Interviewer: The target is a DUF6916 domain-containing protein from Roseibium alexandrii, or possibly one domain of it: MTGSDTGPSGQAQEDLDLGAVSAADFQDHITAEFQIVSQHTTHPIELVSAEEKPEYHAGPGIQRTPFVLLFKVSGDFREIAGDGSEAIHKEGFGRLNRLHVTRVVPPTPASEGVFLEVCFT

The starting design is an 88-residue minibinder: LRVTVEAPGYETITRTKTVDPDDPNLTVNVKLTPLDDDAPEPFGLRLKTTIENEKRGLVFVFEHRPLVDEDGDARLRYNLPPDVLKGQ

Predicted starting complex, target first:
């Protein structure tokens, strides 16, 4: 089903399960704008990549392939509080709460701006 | 969990962490110490973080370039679902 809003534009922010999301859930949202919330600040961020890292895991019994999200901040950036209260959300996608997010250097020498990385096991 | 952080030209850092299941994320605050005066500048360092749950025989590795300030301080964060935390 494409292009359908399910009614009024109320905040249909479904809380997503941190242990159940995967890189695949993000693939259709590459280049899309998300919002990151840190305490009292909100920043627009663009999803740059969502990459599975199967080589990042050794051991039995884990079903999820480790993956890494890379976001670029769209505009002025204030420092993230880093207290475990960060959330990432987007309309039509949902909300991931209590994320830990790491600021990383730009992925290539030609890239500029502020980049945030979210690492999942 | 045992967490090991490595960077070329810097001392290896090892920490033991217990992650609260109610906040299943891992934060590691590190201060990278140069092995000698020839260590590369901290900005742009490629860090290798190894996260081990020894009781489960699980190993996770992240290679990335988190922001490291001029004093060598970095704050590294990883999101660990409860299944990874069992038996830590």
């Amino acid at each position: 089903m494409t292009g359908s809003d399910t009614g009024p534009s109320g905040q249909a922010q479904e809380d997503l399960d941190l242990g159940a999301v995967s890189a695949a859930d993000f693939q259709d949202h590459i280049t899309a704008e998300f919002q990151i919330v840190s305490q009292h600040t909100t920043h627009p961020i663009e999803l740059v990549s969502a990459e599975e890292k199967p080589e990042y895991h050794a051991g039995p019994g884990i079903q999820r392939t480790p993956f890494v999200l890379l976001f670029k901040v769209s505009g002025d950036f204030r420092e993230i509080a880093g207290d475990g209260s960060e959330a990432i959300h987007k309309e039509g996608f949902g909300r991931l709460n209590r994320l830990h997010v790491t600021r990383v250097v730009p992925p290539t020498p030609a890239s500029e701006g502020v980049f945030l990385e979210v690492c999942f096991t | 969990l045992r967490v090991t952080v490595e960077a070329p030209g810097y001392e290896t850092i090892t920490r033991t962490k217990t992650v609260d299941p109610d906040d299943p994320n891992l934060t590691v605050n590190v201060k990278l110490t140069p092995l000698d005066d020839d260590a590369p500048e901290p900005f742009g360092l490629r860090l290798k973080t190894t996260i081990e749950n020894e009781k489960r025989g699980l190993v996770f590795v992240f290679e990335h370039r988190p922001l490291v300030d001029e004093d060598g301080d970095a704050r590294l964060r990883y999101n660990l679902p409860p299944d990874v935390l069992k038996g830590q």

Where do they meet?

Designer: The binder's fifth strand runs along target Tyr56 to Ala58, and the following loop pairs with target Arg103 and Val105. Its sixth strand meets target His100 to Thr102 and the end of the target chain, Cys119 to Thr121. All structures and changes in binding here are computed, and none is measured.

Interviewer: Each trial is compared with the incumbent, the best design so far. What happens to the starting design with Asn25Gly+Phe43Leu?

Designer: Asn25, on the binder's third strand, hydrogen-bonds to the backbone of target Arg98 and rests against His100. Phe43, in a loop, lies against target Val105. The pair comes out far ahead in the prediction and becomes the incumbent. Yet both new residues only graze the target, and the fifth strand loses backbone bonds to target Tyr56 and Ala58. The contacts don't explain the gain, and this trial cannot assign it to either replacement.

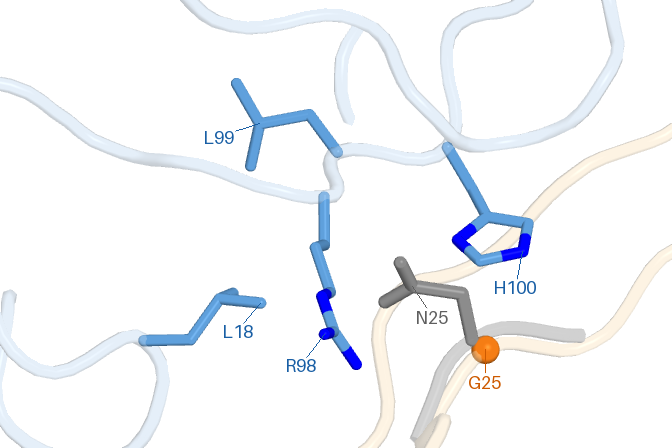
Asn25Gly near target Arg98 and His100, with the old side chain gray, the new residue orange and target residues blue. Dashes in these pictures mark polar contacts in a single prediction; a bond that most other predictions lack is treated as absent in the text.

Interviewer: What about Asn79Asp?

Designer: Asn79, on the sixth strand, touches target Leu18, His100 and Phe120, and its side chain hydrogen-bonds to the backbones of His100 and Cys119. The variant ranks lower. Aspartate adds a bond to the His100 side chain but loses the side-chain bond to Cys119 and the Leu18 contact. Asparagine's amide can both donate and accept hydrogen bonds, whereas a carboxylate only accepts, and partly burying its charge is probably costly.

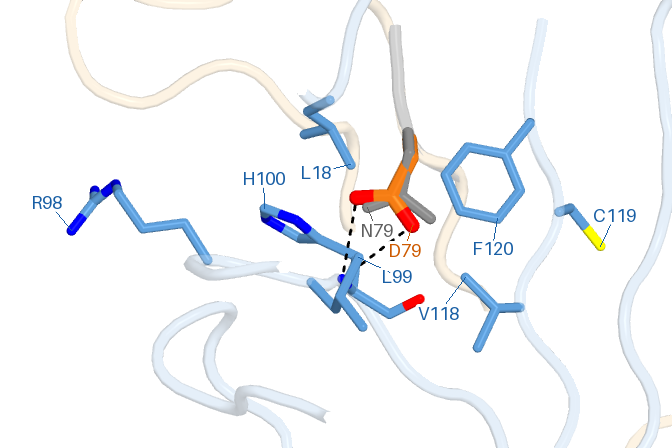
Asn79Asp among target Leu18, His100, Cys119 and Phe120.

Interviewer: And Asn79Tyr, at the same position?

Designer: It replaces that same amide, anchored to the target backbone, and comes out behind in the prediction. Tyrosine touches target Leu18, Gly19 and Phe120 and keeps the main-chain pairing, but the side-chain bonds to His100 and Cys119 disappear. Both replacements lose the Cys119 bond, which suggests that precise polar fit matters here, so Asn79 stays.

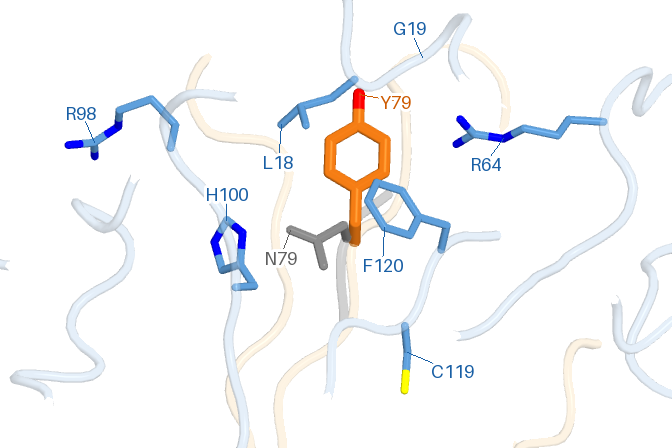
Asn79Tyr with target Leu18, Gly19, His100, Cys119 and Phe120.

Interviewer: How does Gly25Ser+Gly57His fare?

Designer: Gly25 just brushes target His100, while Gly57, on the fifth strand, skims target His57 to Gly59. This pair ranks far lower. Serine gains a hydrogen bond to His100, the new histidine makes only faint contact, and binder Asn79 loses a bond to target Thr121. Glycine permits backbone shapes and close approaches that other residues resist, so either position might need it.

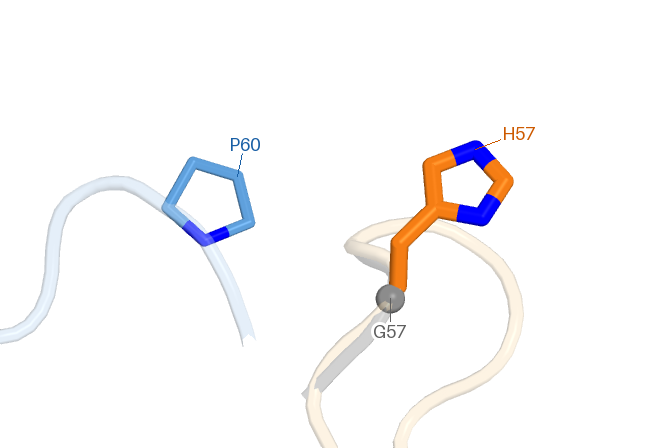
Gly57His beside target Pro60.

Interviewer: What does Pro66Asp do?

Designer: Pro66 sits in the loop after the fifth strand, in light contact with target Thr102 to Val105. Replacing it puts the design far behind in the prediction. Aspartate touches Val105, but binder Arg65 loses its backbone pairing and packing with that residue, and binder His64 no longer lies against target Glu117. Proline's rigid ring probably holds its neighbors in position, a job that needs little direct contact.

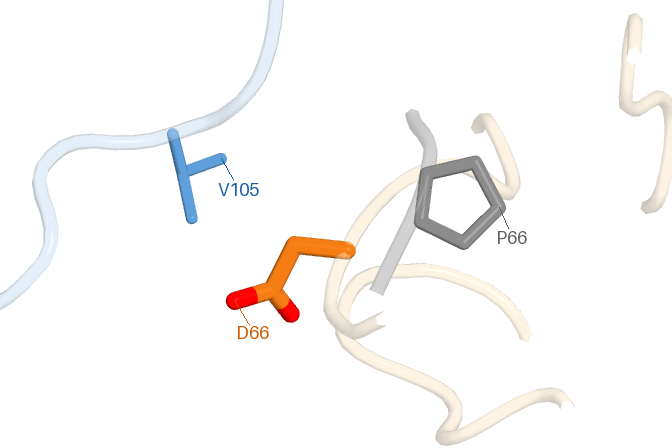
Pro66Asp near target Val105, with the old binder laid onto the new pose.

Interviewer: And Arg56Ala?

Designer: Arg56 is a loop residue that grazes target Gly59, Pro60 and Ile62. The ranking is about level, so the incumbent stays. Alanine keeps only a light touch on Pro60, and the fifth strand regains backbone bonds to target Tyr56 and Ala58. The long, charged side chain appears to contribute little.

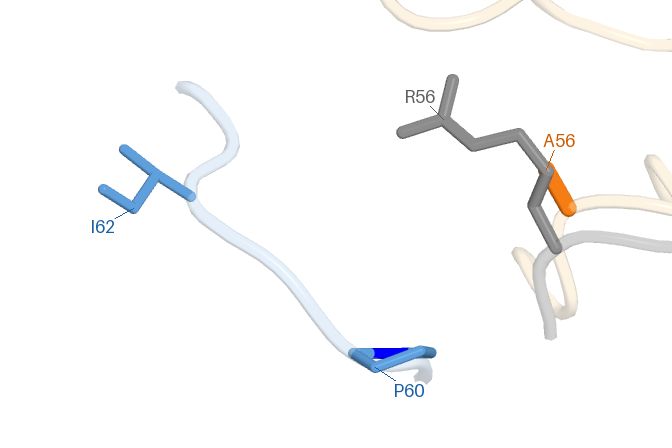
Arg56Ala next to target Pro60 and Ile62.

Interviewer: What follows from Tyr78Pro?

Designer: Tyr78, on the sixth strand, lies against target Cys119. The variant comes out far behind in the prediction. Proline hardly reaches Cys119, binder Asn79 loses contact with target Phe120, and binder Phe62 loses target Val68, despite some new contacts elsewhere. Proline removes the aromatic ring and also lacks the backbone NH that strands use for pairing, so both packing and strand geometry may suffer.

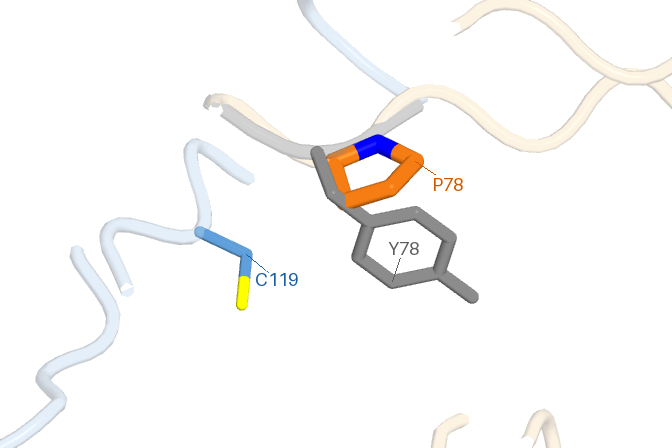
Tyr78Pro beside target Cys119.

Interviewer: How about Phe60Asn?

Designer: Phe60 projects from the fifth strand onto target Pro66 and Thr121. With asparagine, the design ranks lower. The Thr121 contact survives, but the Pro66 contact goes. A small polar amide is likely a poor substitute for an aromatic face against proline's nonpolar ring.

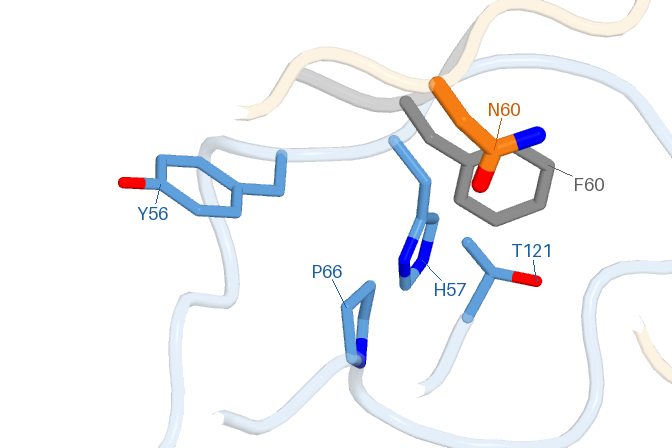
Phe60Asn among target Tyr56, His57, Pro66 and Thr121.

Interviewer: What happens with Val61Glu+Phe62Tyr?

Designer: Both are on the fifth strand. Val61 scarcely meets target Glu55, while Phe62 nestles against target Val68, Cys119 and Thr121. The prediction puts the pair roughly even with the incumbent, and it is not carried forward. Glu61 pairs with target Tyr56 through its backbone. Tyr62 keeps Cys119 and picks up Tyr56, but loses Val68 and Thr121. This looks like an even trade, although opposing effects of the replacements could be cancelling.

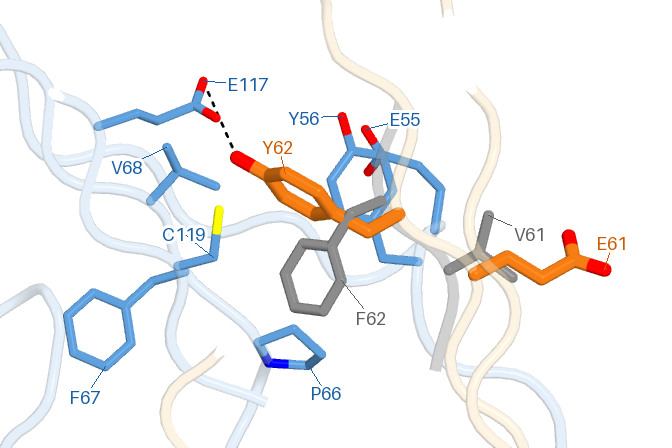
Phe62Tyr and Val61Glu with target Glu55, Tyr56, Val68 and Cys119.

Interviewer: And Val59Thr?

Designer: Val59, on the same strand, rests against target His57. Its replacement ranks about the same and is not kept. Threonine gives up that contact and makes a backbone bond with target Ala58. Both side chains are beta-branched, similar in size and comfortable in strands, which may be why either serves.

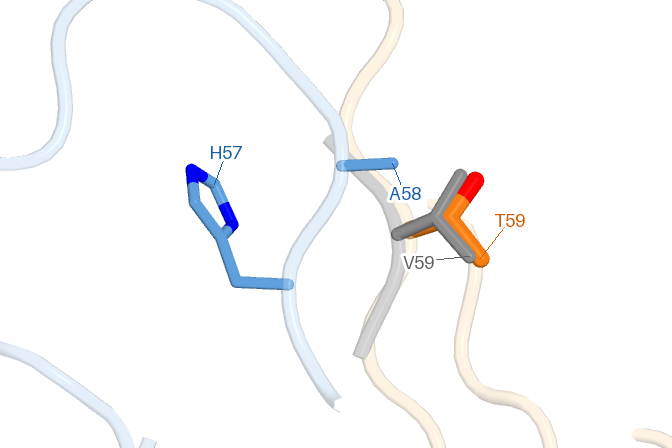
Val59Thr near target His57 and Ala58.

Interviewer: What of Leu43Gln+Arg56Lys?

Designer: Leu43 lightly touches target Val105, and Arg56 skims the target loop around Pro60. Together the replacements come out behind in the prediction. Both new side chains remain marginal contacts, and binder Leu80 loses its contact with target Thr121. Since alanine is tolerated at 56, I suspect the polar glutamine beside a nonpolar valine, but the pair doesn't isolate it.

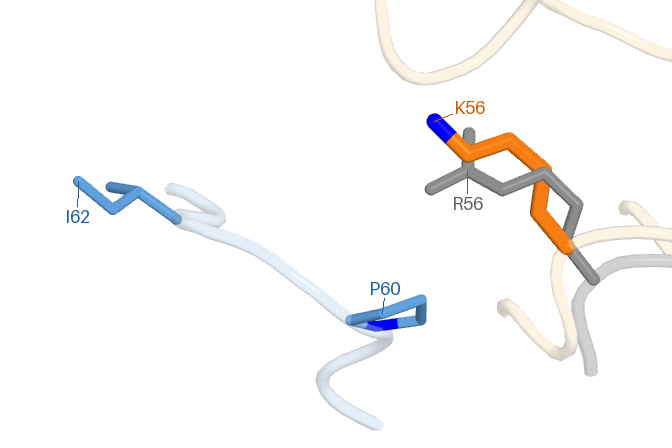
Arg56Lys beside target Pro60 and Ile62.

Interviewer: What does Leu43Phe do?

Designer: It swaps the leucine that grazes target Val105 for the starting residue. The design ranks higher and becomes the incumbent. Phenylalanine settles against Val105, binder Leu58 regains target Pro60, and the backbone bonds to target Tyr56 and Ala58 return. The larger ring probably covers the valine better. This design differs from the start only by Asn25Gly, so that replacement earns the credit for the first trial's gain.

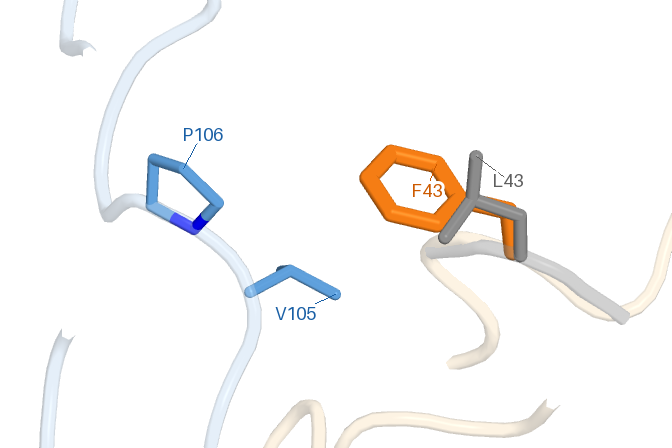
Leu43Phe with target Val105 and Pro106.

Interviewer: How does Arg77Leu+Leu80Phe compare?

Designer: Arg77, on the sixth strand, lies along target Gly82, His100 and Val101 and hydrogen-bonds to the Gly82 backbone. Leu80, in the following loop, touches target Thr121. The pair ranks lower. Leu77 keeps much of the packing but cannot make the Gly82 bond, while Phe80 still meets Thr121. Elsewhere, binder Asp23 loses its salt bridge to target Arg98, and binder Phe60 and Phe62 lose some packing. Either the missing arginine or the added bulk at 80 could be responsible.

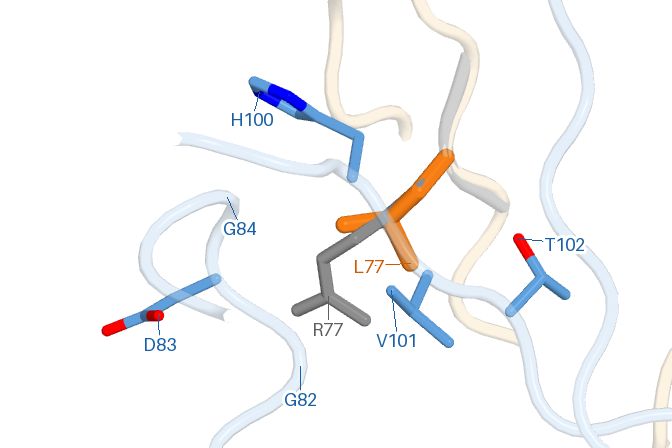
Arg77Leu among target Gly82, Asp83, His100, Val101 and Thr102.

Interviewer: And Leu76Tyr+Tyr78Lys?

Designer: On the sixth strand, Leu76 brushes target Thr102 and Tyr78 rests on target Cys119. This variant falls far behind in the prediction. Its placement on the target is too uncertain for new contacts to be described. Like the proline variant, it removes the ring at 78, which hints that the ring matters, but tyrosine at 76 may also be disruptive.

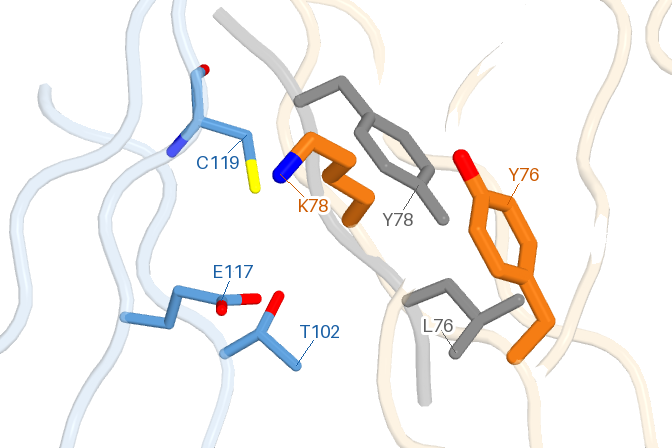
Tyr78Lys and Leu76Tyr near target Thr102, Glu117 and Cys119, with the variant laid onto the earlier design's pose.

Interviewer: What about His64Asn?

Designer: His64, at the end of the fifth strand, both touches and hydrogen-bonds to target Glu117. Asparagine ranks lower. It keeps both interactions, so the contacts offer no clear explanation. Histidine's broader ring, or its ability to carry positive charge beside a glutamate, might make the difference.

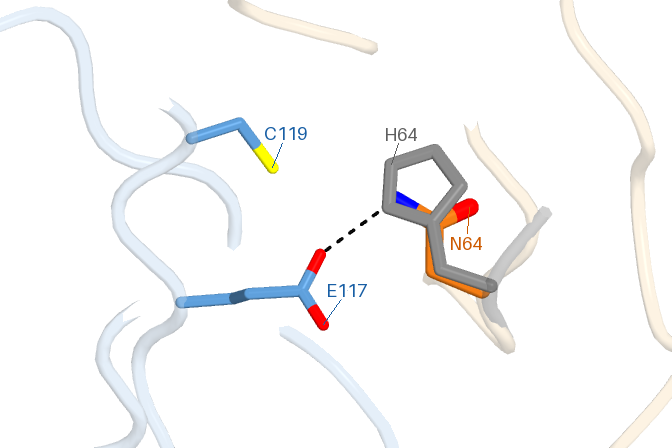
His64Asn with target Glu117 and Cys119.

Interviewer: What happens with Pro81Ala?

Designer: Pro81, in the loop after the sixth strand, sits against target Gly19 and Thr121. Alanine comes out ahead in the prediction and joins the incumbent. It gives up that packing and forms a backbone hydrogen bond to Thr121, while binder Asn79 loses one to the same residue. Alanine has the backbone NH that proline lacks, which plausibly offers a better-placed bond to the target's last residue.

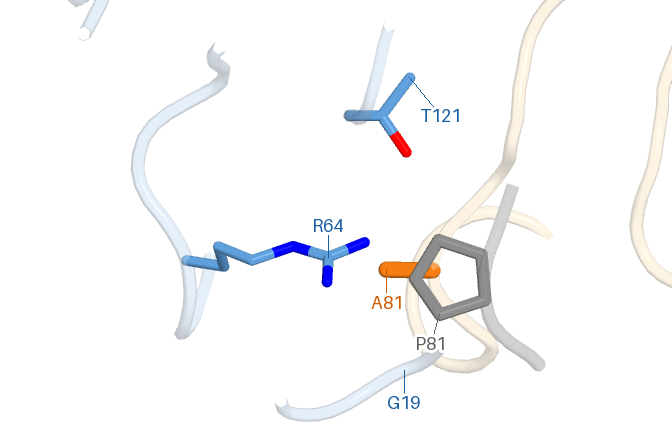
Pro81Ala near target Gly19, Arg64 and Thr121.

Interviewer: And Leu76Met?

Designer: Leu76 has only its glancing contact with target Thr102. The ranking is essentially unchanged, so leucine stays. Methionine touches Thr102 just as lightly, and binder Arg65 gains a bond to the backbone of target Pro106. A flexible nonpolar side chain of similar size seems to serve equally well.

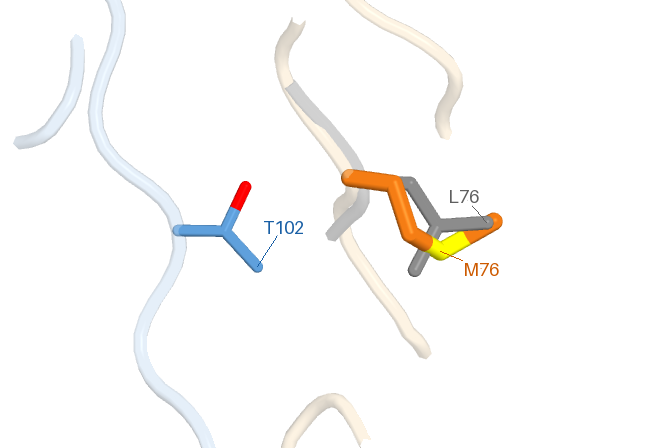
Leu76Met beside target Thr102.

Interviewer: Which design is best overall?

Designer: The one carrying Asn25Gly+Pro81Ala. It ranks far higher than the start, and its interface is predicted with confidence: LRVTVEAPGYETITRTKTVDPDDPGLTVNVKLTPLDDDAPEPFGLRLKTTIENEKRGLVFVFEHRPLVDEDGDARLRYNLAPDVLKGQ

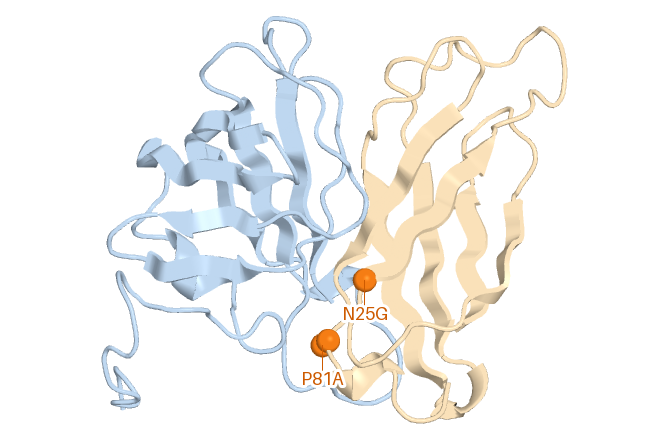
The whole final complex, with the target pale blue, the binder pale orange and the side chains that differ from the start as orange spheres.

Interviewer: What does this target want from a binder?

Designer: The predictions favor backbone pairing along target Tyr56 to Ala58, Arg103 to Val105, and Cys119 to Thr121, supported by aromatic side chains. On the binder, that means Phe43 against target Val105, Phe60 against target Pro66, and rings at 62 and 78 beside target Cys119. For polar contacts, they favor Asn79 reaching the target backbone and His64 facing target Glu117, with less certain support for Arg77 at target Gly82.

They also favor glycine at binder position 25, proline at 66 and alanine at 81, where the backbone can donate a hydrogen bond. Binder positions 56, 59 and 76 tolerate alanine, threonine and methionine, respectively. They disfavor proline at 78, aspartate at 66, charge or bulk at 79, and a small polar residue at 60. An added hydrogen bond alone is a poor guide, since several variants gain one and still rank lower.